# Shaping a minibinder against TsaE

An arginine sits at the end of a strand in TsaE, the tRNA threonylcarbamoyladenosine biosynthesis protein from Gammaproteobacteria. It marks one edge of our site, a stretch of sheet and loops against which a 66-residue minibinder lays its first helix.

Target sequence: MTETHHLADEAETLAFGQVLAGRLEQGGVVYLSGDLGAGKTTLVRGILRAFGFTGRVKSPSYGLIESYELDGLTVHHLDLYRLGHGEEIEYLGLEDLFHGPTLLLIEWPEKGQGYLPAATTVIHLADRVDGGRVLSLAKPGGERREDGKGKREKGKSL

Starting binder: NEEEKKEILRELNDLITQLAELELEIIVKMAVYAFGGNDEVAEELQELKEKARKVKEKIKELAKEL

Predicted structure:
Amino acid sequence: MTETHHLADEAETLAFGQVLAGRLEQGGVVYLSGDLGAGKTTLVRGILRAFGFTGRVKSPSYGLIESYELDGLTVHHLDLYRLGHGEEIEYLGLEDLFHGPTLLLIEWPEKGQGYLPAATTVIHLADRVDGGRVLSLAKPGGERREDGKGKREKGKSL
Amino acid sequence: NEEEKKEILRELNDLITQLAELELEIIVKMAVYAFGGNDEVAEELQELKEKARKVKEKIKELAKEL
Repeated sequence: MTETHHLADEAETLAFGQVLAGRLEQGGVVYLSGDLGAGKTTLVRGILRAFGFTGRVKSPSYGLIESYELDGLTVHHLDLYRLGHGEEIEYLGLEDLFHGPTLLLIEWPEKGQGYLPAATTVIHLADRVDGGRVLSLAKPGGERREDGKGKREKGKSL
Repeated sequence: NEEEKKEILRELNDLITQLAELELEIIVKMAVYAFGGNDEVAEELQELKEKARKVKEKIKELAKEL
């Protein structure tokens, strides 16, 4: 199932991150793709704020990972922009990060192709020429099919 | 003029939406490839990347008309 959202500005990108947090409170692996400045880190900030983080959020491009303990959920924010080789991910020990409810938010996932855990949510952000952004979202391998006509014809039209 | 500019901007945003859909599809295929990919998935990724490259070129060319 694919969702598309038009976000008018940075404030709407932040707000959408807060909406997404409600879908991510049980954990998961989120791939965040898009060009520099497309709003990936702003979306992460919105998600973290919804989980109660009130500090400054910046992308951990040099350290690769920044971790947050937020009310029973551990959130790891990864930025692979400066990743030299995918094998470097093995040294992060990602398998060891899953203790209890855990959420991974991975910027530039294509840099780690072949070495990342499978995504439970994939997001792409792109700038529009007239301002704002297009956010596209999918859940790879999910069972839930699109029933975007609301509850009109459950089971028949789907 | 302003009417031509509005039409060009609309066309650019349509292409940007098309590109965004391709880029999402690429990332979805990449996620599948990480845990069980094969030569067919790798070939599909290359085809999608080529489609995305062509849309990017269309955006670049159309933007010159602004």

Every structure and every effect on binding here comes from computation, not experiment.

That arginine is the target's Arg128. Each round mutates the best design so far and is compared with it. Mutated positions always belong to the binder, and the residues they touch belong to the target.

## Round 1: Thr17 to Asp

Problem: Thr17, on the first helix, only grazes the target's Arg128 and Val134. Suppose we introduce Asp. What happens to binding?

Solution: Predicted binding increases greatly, and we keep the mutation. Asp17 forms a salt bridge with Arg128, and both packs against and hydrogen-bonds to the target's His6. Its carboxylate probably suits these neighbors because it supplies a negative charge that threonine lacks.

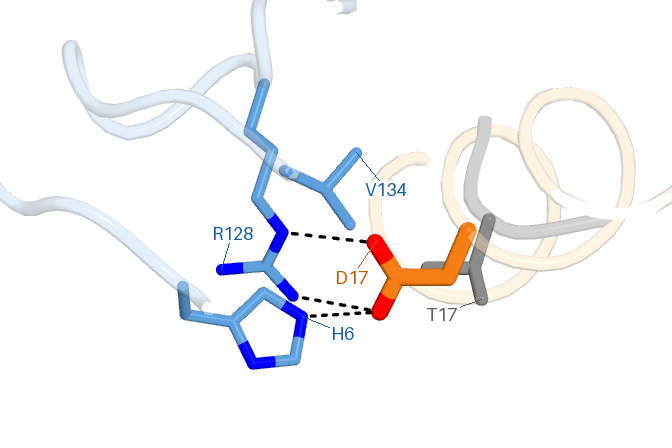
Thr17 to Asp beside the target's His6, Arg128 and Val134, with the old side chain gray, the new one orange and target residues blue. Each close-up shows one of several predicted models, with close polar atoms joined by dashes; the text counts only contacts that most of the models share.

## Round 2: Glu21 to Ile

Problem: One turn along, Glu21 brushes the target's Ser136. What does Ile do to binding?

Solution: It improves predicted binding and joins Asp17 in the best design so far. The binder shifts, yet Ile21 only skims Thr2, Thr4 and Ser136. Removing a charge beside the sheet may help, but such light contacts do not explain the gain.

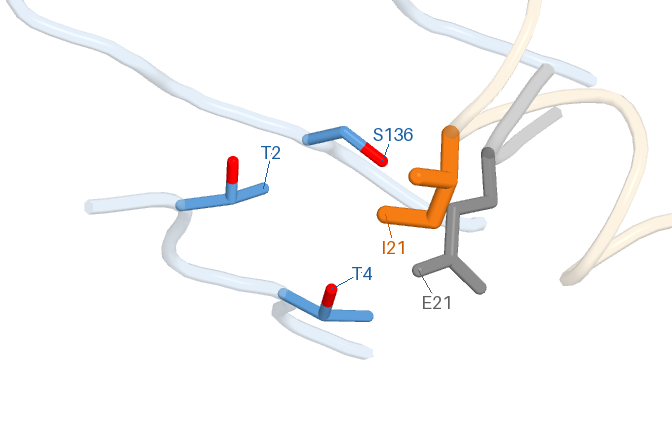
Glu21 to Ile, with the target's Thr2, Thr4 and Ser136.

## Round 3: Leu12 to Phe and Val28 to Ala

Problem: Leu12 rests on the target's Val129, and Val28 on Val122 and Pro140. Only variants that improve binding go forward. Does this pair qualify?

Solution: It doesn't; predicted binding goes down. Phe12 still meets Val129, but Ala28 hardly reaches its partners. As the binder moves, its Leu9 leaves Val129 and its Ile27 gains Pro109. Either extra bulk at 12 or lost packing at 28 could be responsible.

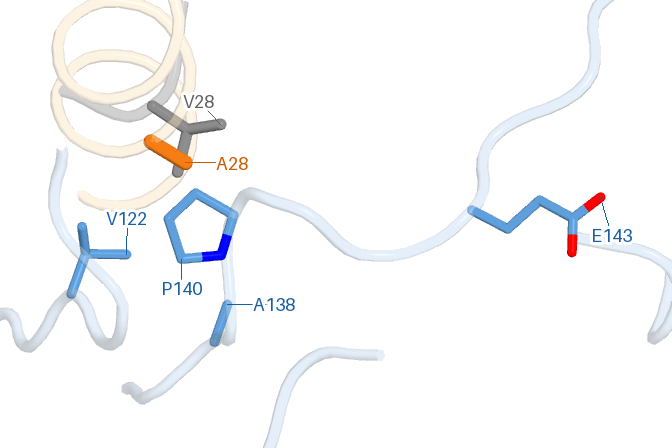
Val28 to Ala, with the target's Val122, Ala138 and Pro140.

## Round 4: Leu24 to Tyr

Problem: Leu24 nestles among the target's Thr2, Val122, Ile123, His124, Ser136, Leu137 and Ala138. What happens if we introduce Tyr?

Solution: Predicted binding decreases sharply, so Leu24 stays. No reliable arrangement of the complex emerges, leaving no new contacts to interpret. A rigid aromatic ring is plausibly too large for this space.

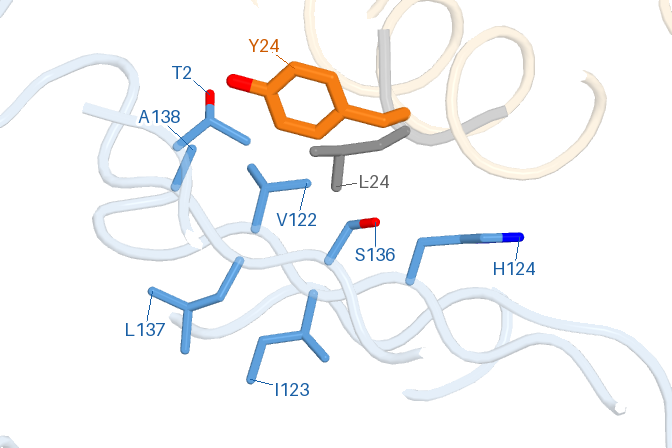
Leu24 to Tyr, with target residues including Val122, His124 and Ser136.

## Round 5: Leu24 to Arg

Problem: Take the same leucine, seated on the strands that carry the target's Val122 and Ser136. How does Arg affect binding?

Solution: It badly impairs predicted binding and is dropped. In a shifted complex, Arg24 hydrogen-bonds to Ser136 and the backbone of Leu137 but loses Ile123 and His124. Those bonds apparently cannot repay the poorer packing and the cost of partly burying a charge.

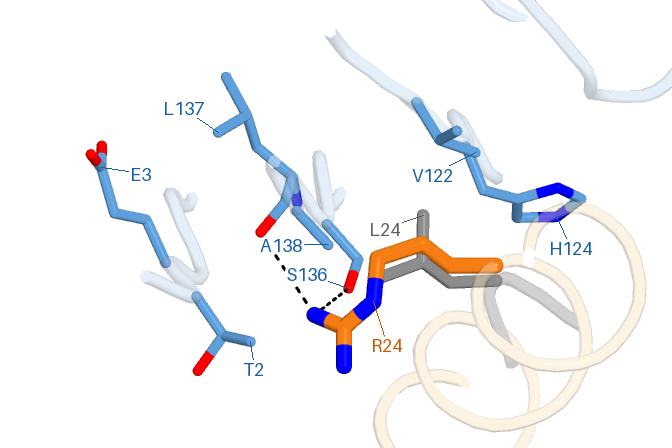
Arg replacing Leu24 near the target's Val122, Ser136 and Leu137.

## Round 6: Leu24 to Met

Problem: Again we start from Leu24, on the target's Val122 to His124 and Ser136 to Ala138. Does Met qualify as an improvement?

Solution: It doesn't; predicted binding falls, though less than with Tyr or Arg. The binder shifts, and Met24 misses Ile123 and Leu137. Being hydrophobic seems insufficient here: leucine's compact, branched shape probably matters too, and we retain it.

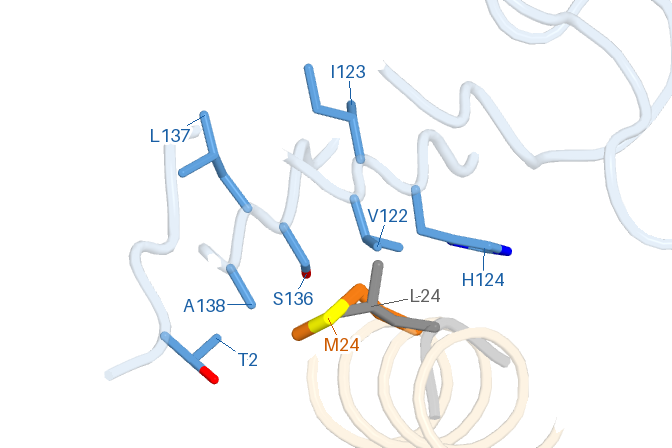
Leu24 to Met, shown with the target's Val122, Ile123 and Leu137.

## Round 7: Val28 to Leu and Val32 to Ala

Problem: Val28 lies against the target's Val122 and Pro140, while Val32 has no lasting partner. What happens when we introduce Leu and Ala, respectively?

Solution: Predicted binding stays about level, and neither is kept. The binder shifts and Leu28 additionally reaches Ala138, while Ala32 remains free of steady contact. An added contact need not bring a gain.

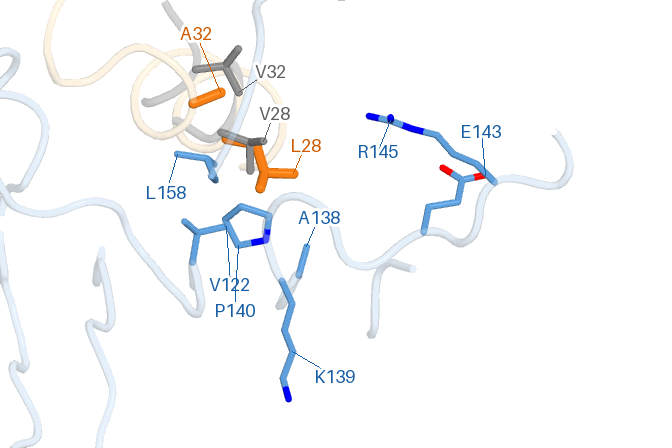
Val28 to Leu and Val32 to Ala, with the target's Val122, Ala138 and Pro140.

## Round 8: Leu12 to Ala and Phe35 to Leu

Problem: Leu12 leans on the target's Val129. Phe35, in the loop after the first helix, covers Pro117 and Ala118. What does shrinking both do to binding?

Solution: It severely impairs predicted binding, and the pair is discarded. Ala12 scarcely reaches Val129, Leu35 has no stable contact, and the binder moves so that its Met30 meets Pro109. Weaker packing at opposite ends of the interface is a plausible cause, but this round cannot divide the blame.

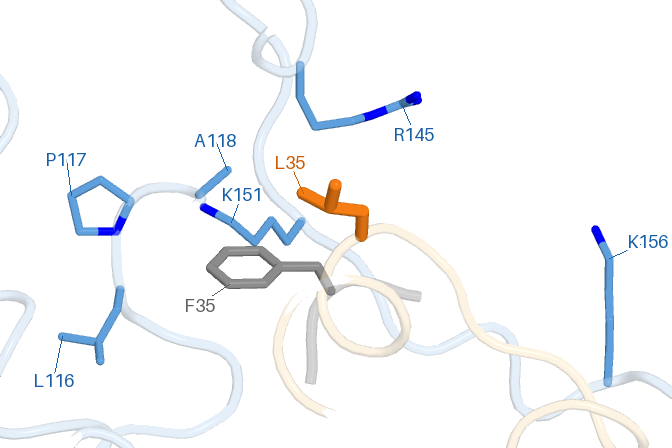
Phe35 to Leu, with the target's Leu116, Pro117 and Ala118.

## Round 9: Phe35 to Glu

Problem: Now only Phe35 changes, from its place on the target's Pro117 and Ala118. Does Glu earn a place by improving binding?

Solution: It doesn't; predicted binding is essentially flat. The binder shifts, and Glu35 merely brushes Ala118. The ring thus looks dispensable, which casts suspicion on Ala12 in the previous round without proving the case.

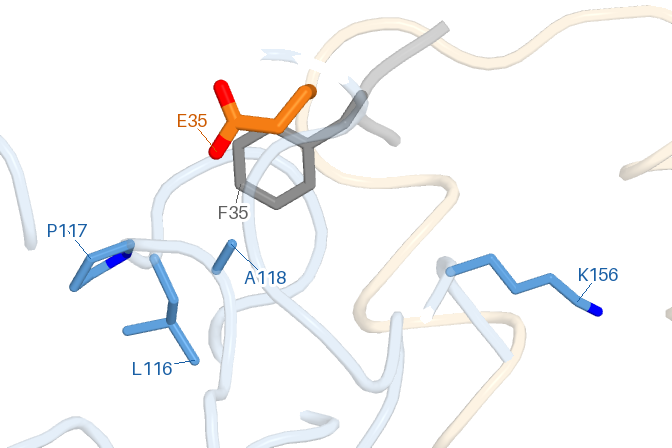
Phe35 to Glu near the target's Pro117 and Ala118.

## Round 10: Ala20 to Met

Problem: Ala20 lightly touches the target's His124, Ala126, Val134 and Ser136. Suppose we introduce Met. What happens?

Solution: Predicted binding drops steeply, with no trustworthy placement of the binder, so Ala20 stays. The helix probably lies too close to the sheet for a long side chain. Light contact does not necessarily mean spare room.

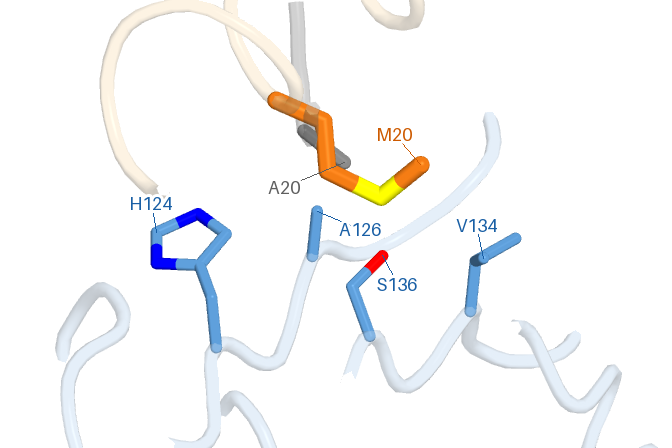
Ala20 to Met, with the target's His124, Ala126, Val134 and Ser136.

## Round 11: Leu9 to Lys and Ala31 to Ser

Problem: Leu9 sits against the target's Val129, and the binder's Ala31 just reaches the target's Tyr31. What do Lys9 and Ser31 do to binding?

Solution: Together they improve predicted binding, and both carry forward. The binder shifts, and Lys9 keeps the Val129 contact, presumably through its hydrocarbon stem. Ser31 settles against Tyr31 and hydrogen-bonds to the backbone of Ala119. That bond is an attractive explanation, but neither mutation is tested alone.

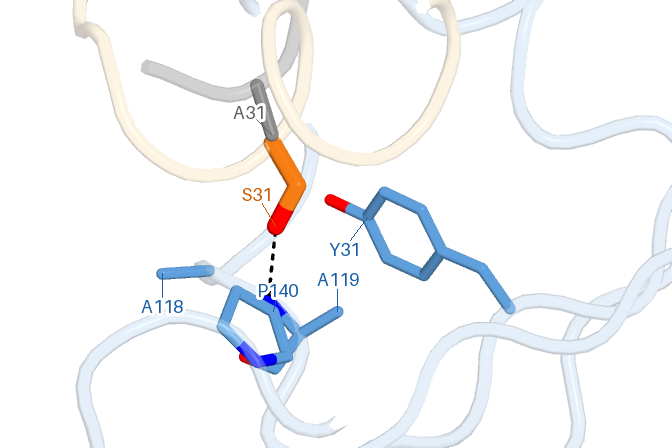
Ala31 to Ser, with the target's Tyr31, Ala118 and Ala119.

## Round 12: Lys49 to Arg

Problem: Lys49, on the second helix, has no regular contact with the target. Does Arg qualify as an improvement?

Solution: It doesn't; predicted binding hardly moves. Arg49 keeps the positive charge and only grazes the target's Gln113, apparently too little to matter.

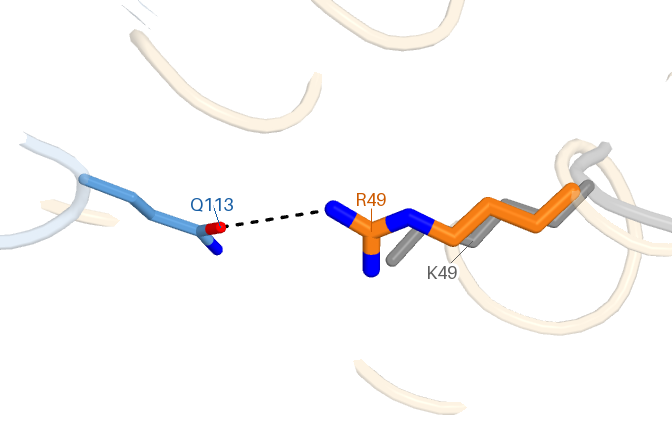
Lys49 to Arg beside the target's Gln113.

## Round 13: Ile21 to Met and Val28 to Leu

Problem: Ile21 skims the target's Thr2, Thr4 and Ser136, and Val28 rests on Val122 and Pro140. What happens with Met21 and Leu28?

Solution: Predicted binding stays roughly put, so we keep neither. Met21 packs against Thr2, and Leu28 retains valine's partners. Both sites seem to accept a different hydrophobic shape, although opposing effects could cancel.

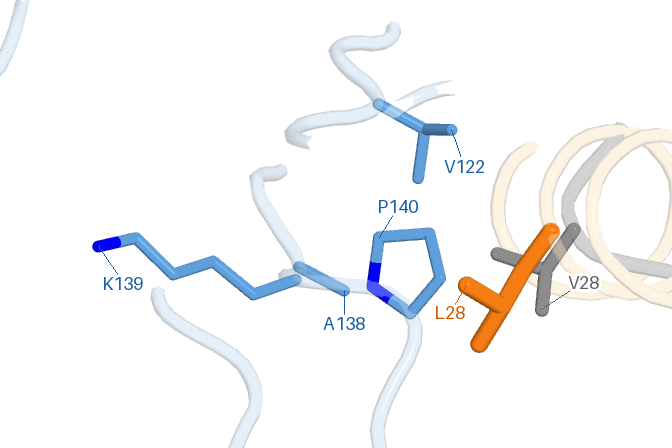
Val28 to Leu, with the target's Val122 and Pro140.

## Round 14: Glu40 to Ala and Lys49 to Arg

Problem: Neither Glu40 nor Lys49, both on the second helix, steadily touches the target. How do Ala40 and Arg49 affect binding?

Solution: They have no appreciable predicted effect and are set aside. Neither finds a lasting partner, and even the faint touch on the target's Gln113 does not recur.

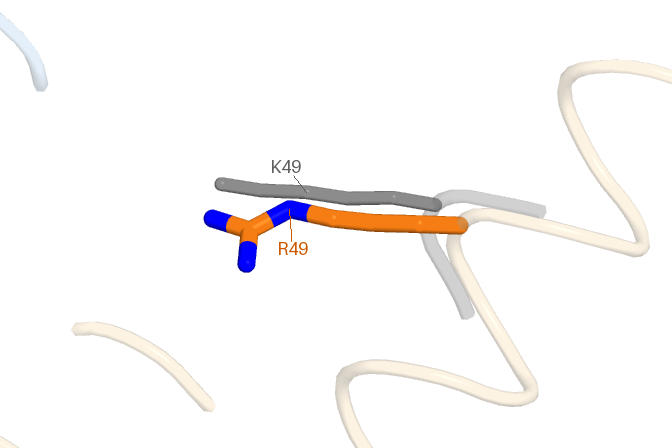
Lys49 to Arg, with no target residue close enough to draw.

## Round 15: Asp17 to Tyr

Problem: Asp17 hydrogen-bonds to the target's His6 and pairs with Arg128. If only improvements go forward, does Tyr qualify?

Solution: It doesn't; predicted binding falls a long way. The binder shifts, and Tyr17 lies against Thr4 with both polar interactions gone. Since threonine also does far worse than aspartate, the carboxylate is probably what this spot rewards.

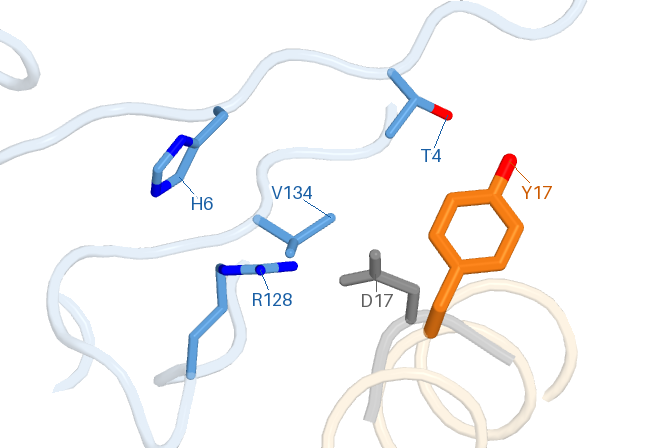
Asp17 to Tyr, with the target's Thr4, His6 and Arg128.

## Round 16: Val28 to Glu

Problem: Val28 contacts the target's Val122 and Pro140. Suppose we introduce Glu. What happens to binding?

Solution: Predicted binding holds about steady, and valine stays. Glu28 keeps Pro140 but gives up Val122. The position may be exposed enough for the charge to remain in water.

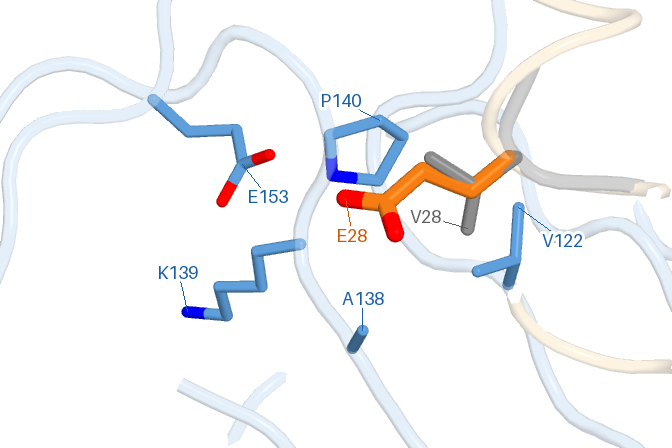
Val28 to Glu, with the target's Val122, Lys139 and Pro140.

## Round 17: Glu43 to Gln

Problem: Glu43, on the second helix, makes no consistent target contact. What does Gln do to binding?

Solution: Essentially no effect is predicted, and we leave it out. Gln43 also stays clear of the target, so the lost charge probably has no role at the interface.

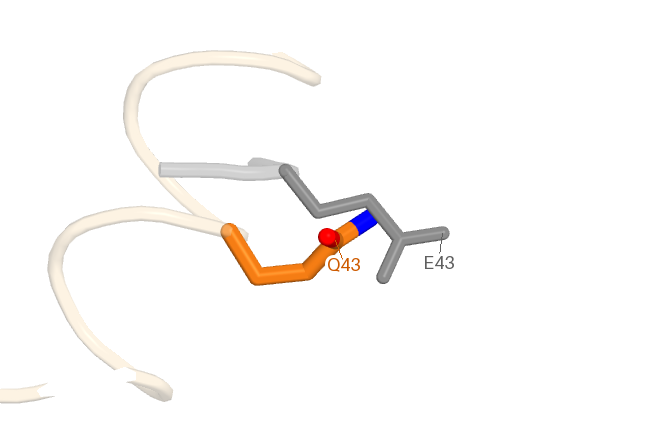
Glu43 to Gln, with no target residue near enough to show.

## What this target wants

The best design overall comes from round 11 and carries Lys9, Asp17, Ile21 and Ser31. Its interface is modelled with confidence, and its predicted binding is far better than the starting binder's.

Final binder: NEEEKKEIKRELNDLIDQLAILELEIIVKMSVYAFGGNDEVAEELQELKEKARKVKEKIKELAKEL

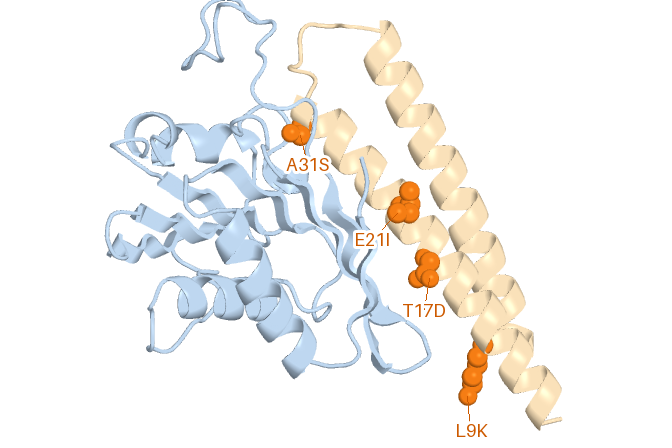
The whole final complex, with the target pale blue, the binder pale orange and the changed side chains as orange spheres.

The predictions favor one helix lying close along the sheet, with three especially demanding binder positions. They call for Asp at 17 to engage the target's His6 and Arg128, a small side chain such as Ala at 20, and Leu at 24 to fit the surface around the target's Val122 and Leu137.

Around that core, they favor Ile over Glu at 21, and Lys9 together with Ser31, whose hydroxyl can reach the target's backbone. Leu12 is worth retaining against the target's Val129, though it is never changed alone. The binder's Asn13, Ile16, Glu23, Ile27 and Met30 also line the modelled interface but remain untested.

Positions 28 and 35 each tolerate Glu, and the mutations tried on the second helix offer no predicted gain. What the predictions warn against is a long side chain at 20, the loss of the carboxylate at 17, and an aromatic, charged or unbranched replacement for Leu24.